A glutamate near the start of a helix marked one edge of the site on the target, an enzyme of the catechol 2,3-dioxygenase-like lactoylglutathione lyase family. Alanines and valines continued along the helix, which then gave way to a loop. The binder was a nanobody of 113 residues. All structures and effects described here are predictions, and none rests on a binding measurement.

Target sequence: MSRLTLTGVNIGAPDPHALAAFYAALLGWEISREEEHDVYLSPPDGGPRTLSFQREEGFRPPVWPARPGGQQMMMHLEVMVDDLEAAVARAVSLGATVADFQPQDDVRVCLDPAGHPFCLWLGELSA

Starting nanobody: DVQLVESGGGLVQPGGSLRLSCAASESISSWYLVAWYRQGPGEQRELVAVIFSSGKTYYADSVKGRFTISRDNAKNMVYLLMSNLRPEDTAVYYCNRDRPEPWGQGTQVTVSS

Folding the sequences together gives this model.
């Protein structure tokens, strides 16, 4: 029986280096590998799971909520935070913007520098 | 499109004060946040201060304790009160909101003896 382990998520971008730098600063993660068209981030405490960023030719920023003719978001990152406004200020200071549509009070949908929506959500993880 | 007009910059001595203003072409009462940014010569634009619709504020470490952001929703104005100014505060200052709007021309602040 083959063992399957989820090792990461890859995100397309027109400039994977710039986008990786944004998420490294946002999450406090480290650039663990940097190549011409690909950049990898790893959590500072180890583990096999990474975020990676790949140059995407013909990249179109997602449109969220979805509209006819617009690039669909498809997938997005969710980042748990303990202070929503402080987290938004941090994200904006690093180059994010805040999306127009916000359907939940305990979530803020932001756009990263490449235009991908991602969520900051107010919560606590159970132990 | 929303127009943002920055004003109130000028030449000031170190230790001096200025109040910057940001006038919006529409009501700002529904804006989740408004922020001031600055850009020095050859530098990237950096966030200086944020004010949320809740009234909470956040400041870059370099200006904390010296700058105060405020908003007047009735007048569609956002302000940045700068005190104890230093030469490194020299920059063009811009305002913007939570979603991207076209940047204004900014207002130049120059701190020099």
């Amino acid at each position: 029986m083959s063992r399957l382990t989820l090792t990461g998520v890859n995100i397309g971008a027109p400039d994977p280096h710039a986008l990786a730098a944004f998420y490294a600063a946002l999450l406090g993660w480290e650039i663990s590998r940097e190549e011409e068209h690909d950049v990898y981030l790893s959590p500072p405490d180890g583990g096999p799971r990474t975020l990676s960023f790949q140059r995407e030719e013909g990249f179109r920023p997602p449109v969220w909520p979805a509209r006819p003719g617009g690039q669909q978001m498809m997938m997005h990152l969710e980042v748990m935070v303990d202070d929503l406004e402080a987290a938004v200020a941090r994200a904006v200071s690093l180059g994010a913007t805040v999306a127009d549509f916000q359907p939940q009070d305990d979530v803020r949908v932001c756009l990263d520098p490449a235009g991908h929506p991602f969520c900051l959500w107010l919560g606590e993880l159970s132990a | 499109d929303v127009q943002l007009v920055e004003s109130g910059g000028g030449l000031v001595q170190p230790g001096g004060s200025l109040r910057l203003s940001c006038a919006a072409s529409e009501s700002i009462s529904s804006w989740y946040l408004v922020a001031w940014y600055r850009q020095g010569p050859g530098e990237q634009r950096e966030l200086v201060a944020v004010i949320f619709s809740s009234g909470k504020t956040y400041y870059a470490d370099s200006v904390k304790g010296r700058f105060t952001i405020s908003r007047d929703n009735a007048k569609n104005m956002v302000y940045l009160l700068m005190s104890n100014l230093r030469p490194e505060d020299t920059a063009v200052y811009y305002c913007n909101r939570d979603r991207p709007e076209p940047w204004g021309q900014g207002t130049q602040v120059t701190v020099s003896s």

Residues are numbered sequentially along each chain, not by an antibody scheme. At the outset, the nanobody's CDR2 lay against the glutamate, target E85, and its helix, CDR1 reached target R108, and CDR3 ran beside the loop. Each variant was compared with the reference, the best design up to that point.

## Variant 1: L33N

Binder L33, in CDR1, only grazed target V88 and V98. With asparagine in its place the design ranked far worse, and leucine was kept. No reliable binding pose emerged. The sparse contacts hardly explain so large a loss, though a polar amide may be costly to bury beside valines.

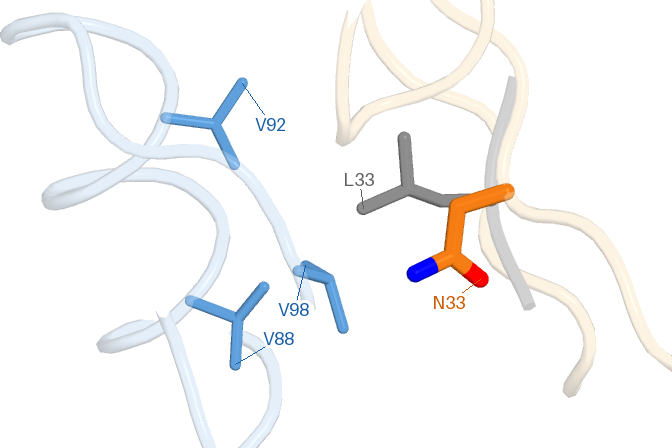
Binder mutation L33N, laid onto the reference pose, with the old side chain in gray, the new one in orange and target V88, V92 and V98 in blue. The close-ups each come from a single predicted structure, whose polar contacts are dashed; a bond that most other predictions lack is treated as absent in the text.

## Variant 2: S54D

The hydroxyl of binder S54, in CDR2, formed a hydrogen bond with target E85. Predicted affinity decreased sharply with aspartate, so serine stayed. The variant could not be placed with confidence, plausibly because a hydrogen-bond donor had become a negative charge facing another.

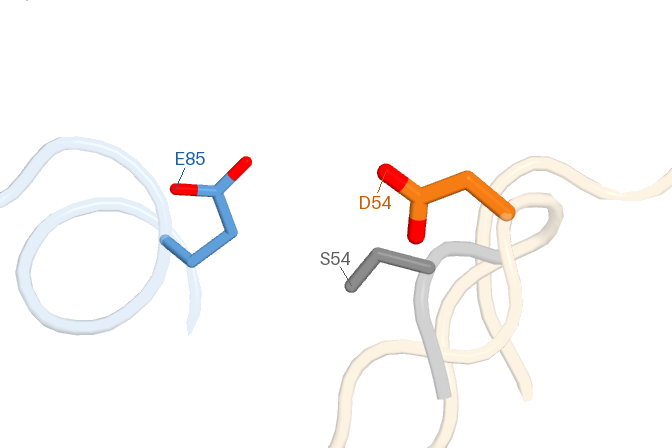
Binder mutation S54D beside target E85.

## Variant 3: Y58R

Binder Y58, also in CDR2, rested against target A89. The arginine variant underperformed badly in silico and was dropped. Its position on the target was uncertain, but an alanine methyl group would offer a charged side chain little compensation for lost water.

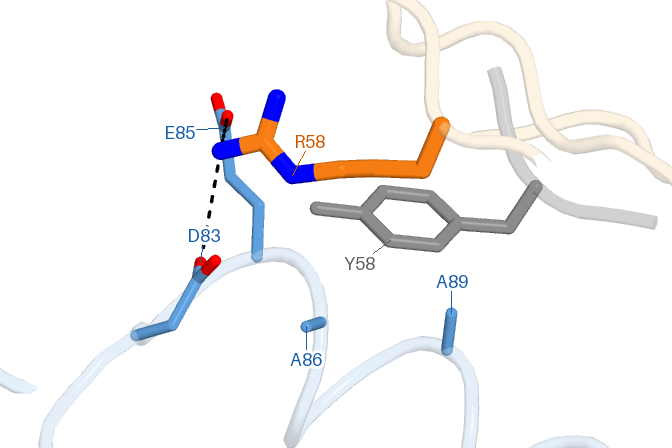
Binder mutation Y58R with target D83, E85, A86 and A89.

## Variant 4: Y58N

The same tyrosine over target A89 was next exchanged for asparagine. This ranked far worse, leaving the reference unchanged. Again there was no dependable pose. Losses with both a long charged residue and a short neutral one suggested that the position needed nonpolar surface.

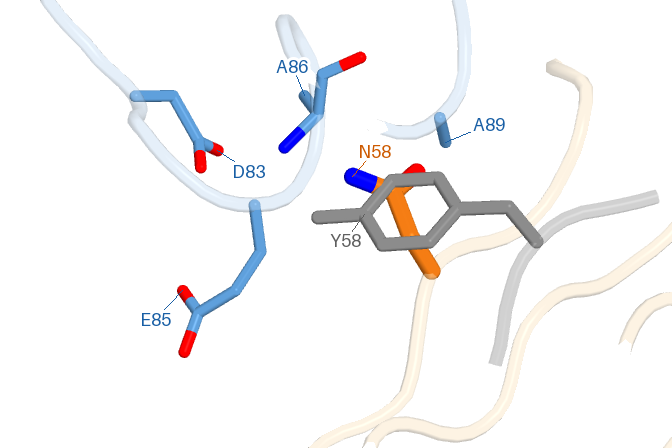
Binder mutation Y58N with target D83, E85, A86 and A89.

## Variant 5: P100Q

In CDR3, binder P100 lay against target T97. The glutamine variant ranked better and became the reference.

Q100 itself only brushed target T97 and V98, but its neighbors rearranged. Binder R99 gained a hydrogen bond to the backbone of target V92 and a contact with G95, while giving up its packing against target D100. Binder D98 traded a backbone-to-backbone hydrogen bond with target V98 for another bond to that residue's backbone. Removing the proline ring probably freed CDR3 to settle differently.

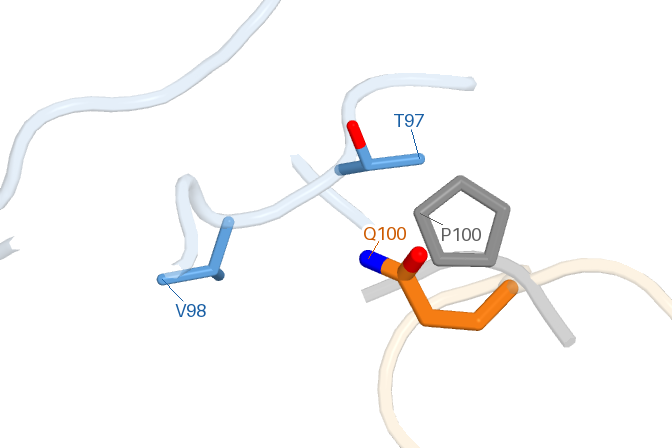
Binder mutation P100Q near target T97 and V98.

## Variant 6: Y32D

Binder Y32, in CDR1, leaned on target V88 and R108. Predicted affinity was lower with aspartate, and the mutation was set aside. D32 formed a salt bridge with target R108 but also sat near the like charge of E85. That repulsion and the lost aromatic packing apparently outweighed the new ion pair.

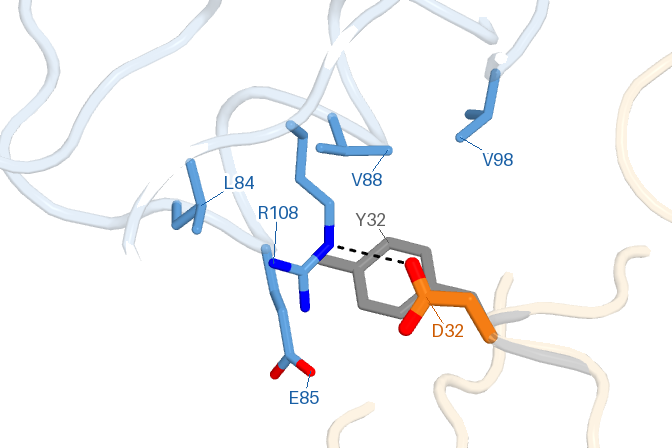
Binder mutation Y32D among target L84, E85, V88, V98 and R108.

## Variant 7: Y58I

Isoleucine replaced binder Y58, whose contact was still target A89. The variant outperformed the reference in silico, so Y58I was carried forward with P100Q. I58 touched both A86 and A89 of the target, and binder framework residue L47 gained a contact with target V92. Unlike arginine or asparagine, a compact hydrocarbon seemed well matched to these alanines, a helical turn apart.

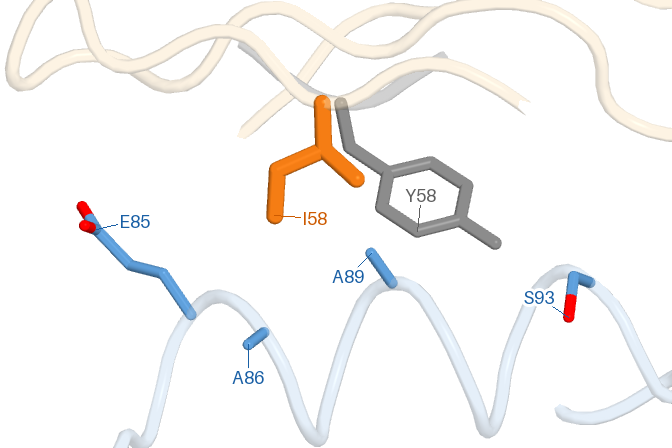
Binder mutation Y58I with target E85, A86, A89 and S93.

## Variant 8: Q100S

Binder Q100, in marginal contact with target T97 and V98, was shortened to serine. Predicted affinity decreased, and glutamine was retained. S100 made no lasting contact with the target, and binder L47 lost its hold on target V92. Lacking a proline ring was evidently not all that mattered: the longer glutamine may have helped to seat the loop.

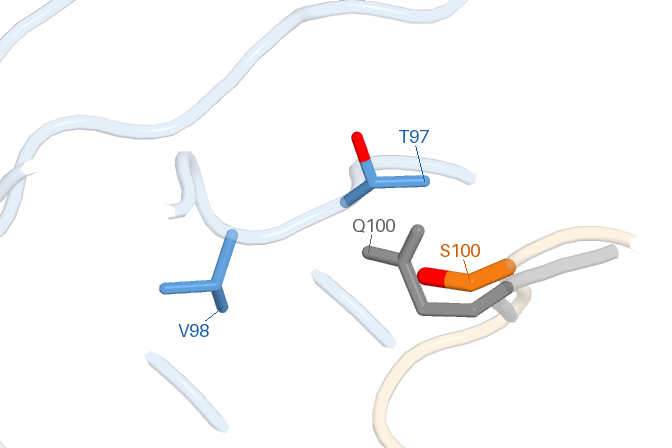
Binder mutation Q100S near target T97 and V98.

## Variant 9: R99S

Binder R99 donated hydrogen bonds to the backbone of target V92 and S93 and lay over G95. Serine here ranked far worse and was not adopted. It made only glancing contacts with target V92, A96 and T97. The end of a helix exposes backbone carbonyls, which serine was presumably too short to reach.

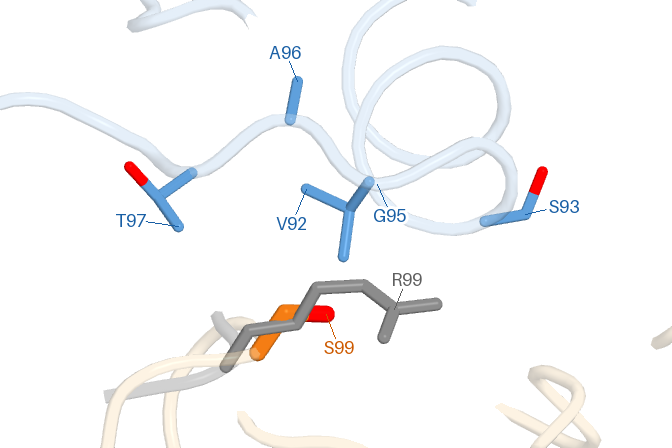
Binder mutation R99S with target V92, S93, G95, A96 and T97.

## Variant 10: K56R

In the reference, binder K56 of CDR2 formed a salt bridge with target D83 and lay along E85. Arginine increased predicted affinity, and K56R joined the mutations carried forward. R56 kept the packing and formed salt bridges with both D83 and E85. Its broad guanidinium group could probably span the two carboxylates more readily than a lysine amine.

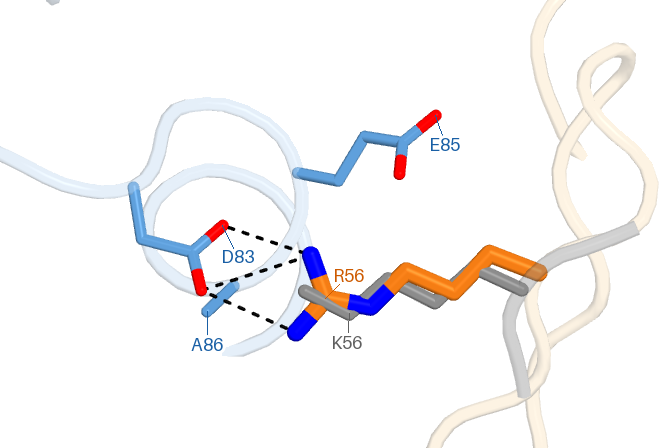
Binder mutation K56R with target D83, E85 and A86.

## Variant 11: Y32R

Arginine took the place of binder Y32, which still covered target V88 and R108. Predicted affinity was far lower, so tyrosine remained. The pose shifted, with R32 against target Q102 and close to the positive charge of R108. Either charge at this position had thus met a like charge on the target, which may explain the preference for a neutral ring.

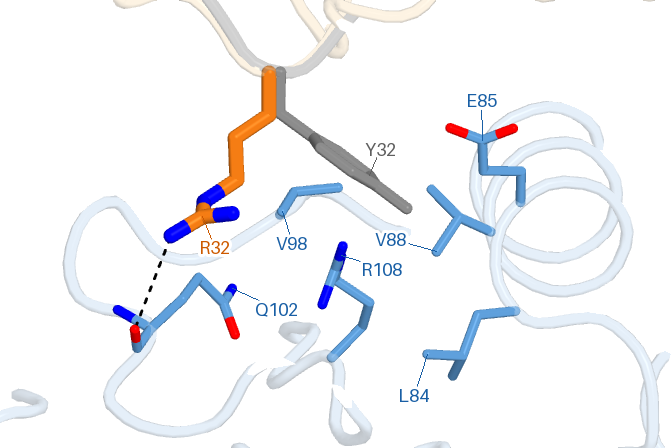
Binder mutation Y32R among target L84, E85, V88, V98, Q102 and R108.

## Variant 12: R99K

Binder R99, hydrogen-bonded to the backbone of target V92 and S93, was changed to lysine. The variant underperformed in silico by a wide margin and was discarded. K99 lacked those bonds and merely skimmed target T97. Together with the serine result, this implied that the helix end required arginine's planar array of donors, beyond length or positive charge.

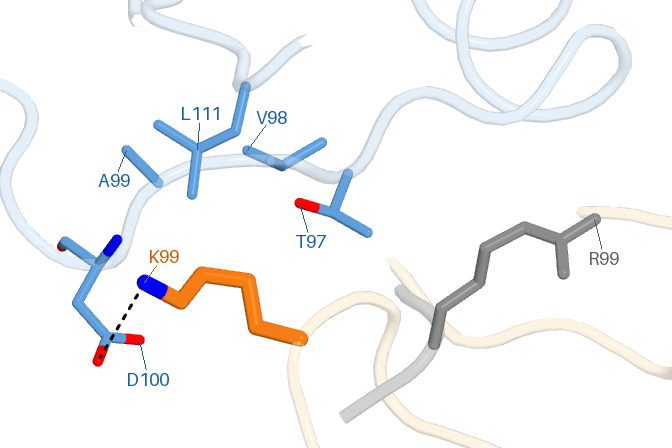
Binder mutation R99K, with the reference binder laid onto the new pose, near target T97, V98, A99, D100 and L111.

## Variant 13: L33V

Binder L33, lightly touching target V88, V92 and V98, was trimmed to valine. The design ranked worse, and the reference stood. V33 kept only a faint contact with target V98. Since asparagine had also lost ground, leucine probably supplied both nonpolar character and reach toward the valine patch.

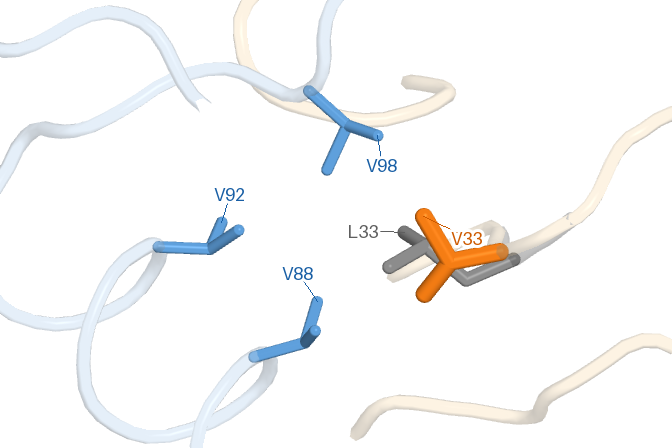
Binder mutation L33V facing target V88, V92 and V98.

## Variant 14: F52A

The ring of binder F52, in CDR2, lay across target E85, V88 and A89. Cutting it back to alanine greatly decreased predicted affinity, so phenylalanine was kept. No trustworthy pose was found, most likely because a methyl group could not replace a broad surface at the center of the helix contact.

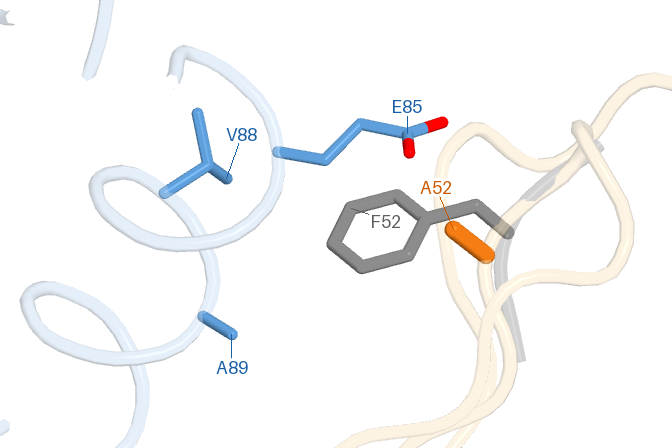
Binder mutation F52A with target E85, V88 and A89.

## Variant 15: R56Y

Tyrosine replaced binder R56, the salt-bridge partner of target D83 and E85. This variant ranked far worse and went no further. Its binding mode was unresolved. Lysine and arginine had both offered a positive charge to the acidic pair, and losing it was the likely cause.

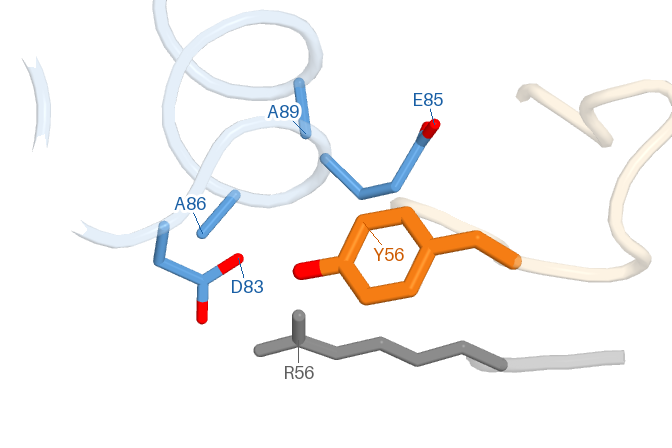
Binder mutation R56Y with target D83, E85, A86 and A89.

## Variant 16: I58L

Binder I58, seated on target A86 and A89, was swapped for its isomer leucine. Predicted affinity was essentially unchanged, and isoleucine stayed. L58 packed against target A86 alone, binder F52 lost its contact with target V88, and binder R99 gained one with target V92. These shifts may have balanced out, consistent with a position that accepted either branched hydrocarbon.

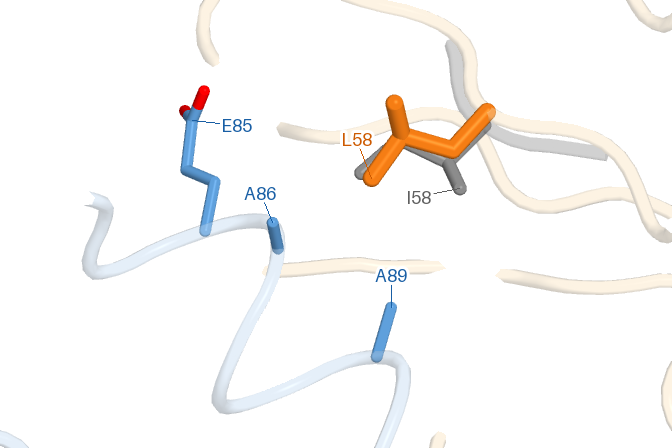
Binder mutation I58L with target E85, A86 and A89.

## The final design and the target's preferences

The best design overall was K56R+Y58I+P100Q. It ranked far better than the starting nanobody, and its interface was predicted with confidence.

Final nanobody: DVQLVESGGGLVQPGGSLRLSCAASESISSWYLVAWYRQGPGEQRELVAVIFSSGRTIYADSVKGRFTISRDNAKNMVYLLMSNLRPEDTAVYYCNRDRQEPWGQGTQVTVSS

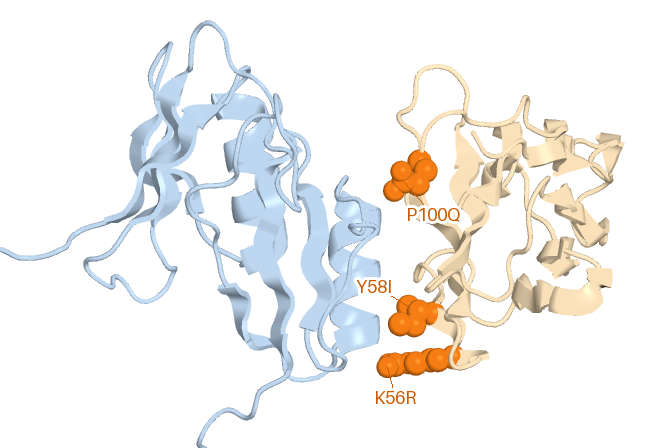
The whole final complex, with the target in pale blue, the binder in pale orange and the side chains changed by K56R+Y58I+P100Q as orange spheres.

The predictions favored a binder that covered the nonpolar face of the target helix and placed an arginine at each end. At the acidic end, binder R56 paired with target D83 and E85, assisted by the neutral donor S54. At the other, binder R99 bonded to the backbone of target V92 and S93. Between them, the preferred binder residues were an aromatic F52, isoleucine or leucine at 58, leucine at 33, and an uncharged ring at 32 against target V88 and R108.

Glutamine was the best residue tried at binder position 100, probably through its effect on neighboring residues. Further contacts were never tested by mutation: binder Y37 and L47 on target V92, binder D98 along target T97 and V98, and a salt bridge from binder R97 to target D100.

The changes to avoid in the binder, according to the predictions, were an acid at 54, either charge at 32, strongly polar side chains at 33 or 58, smaller ones at 33 or 52, loss of the positive charge at 56, and replacement of R99, even by lysine.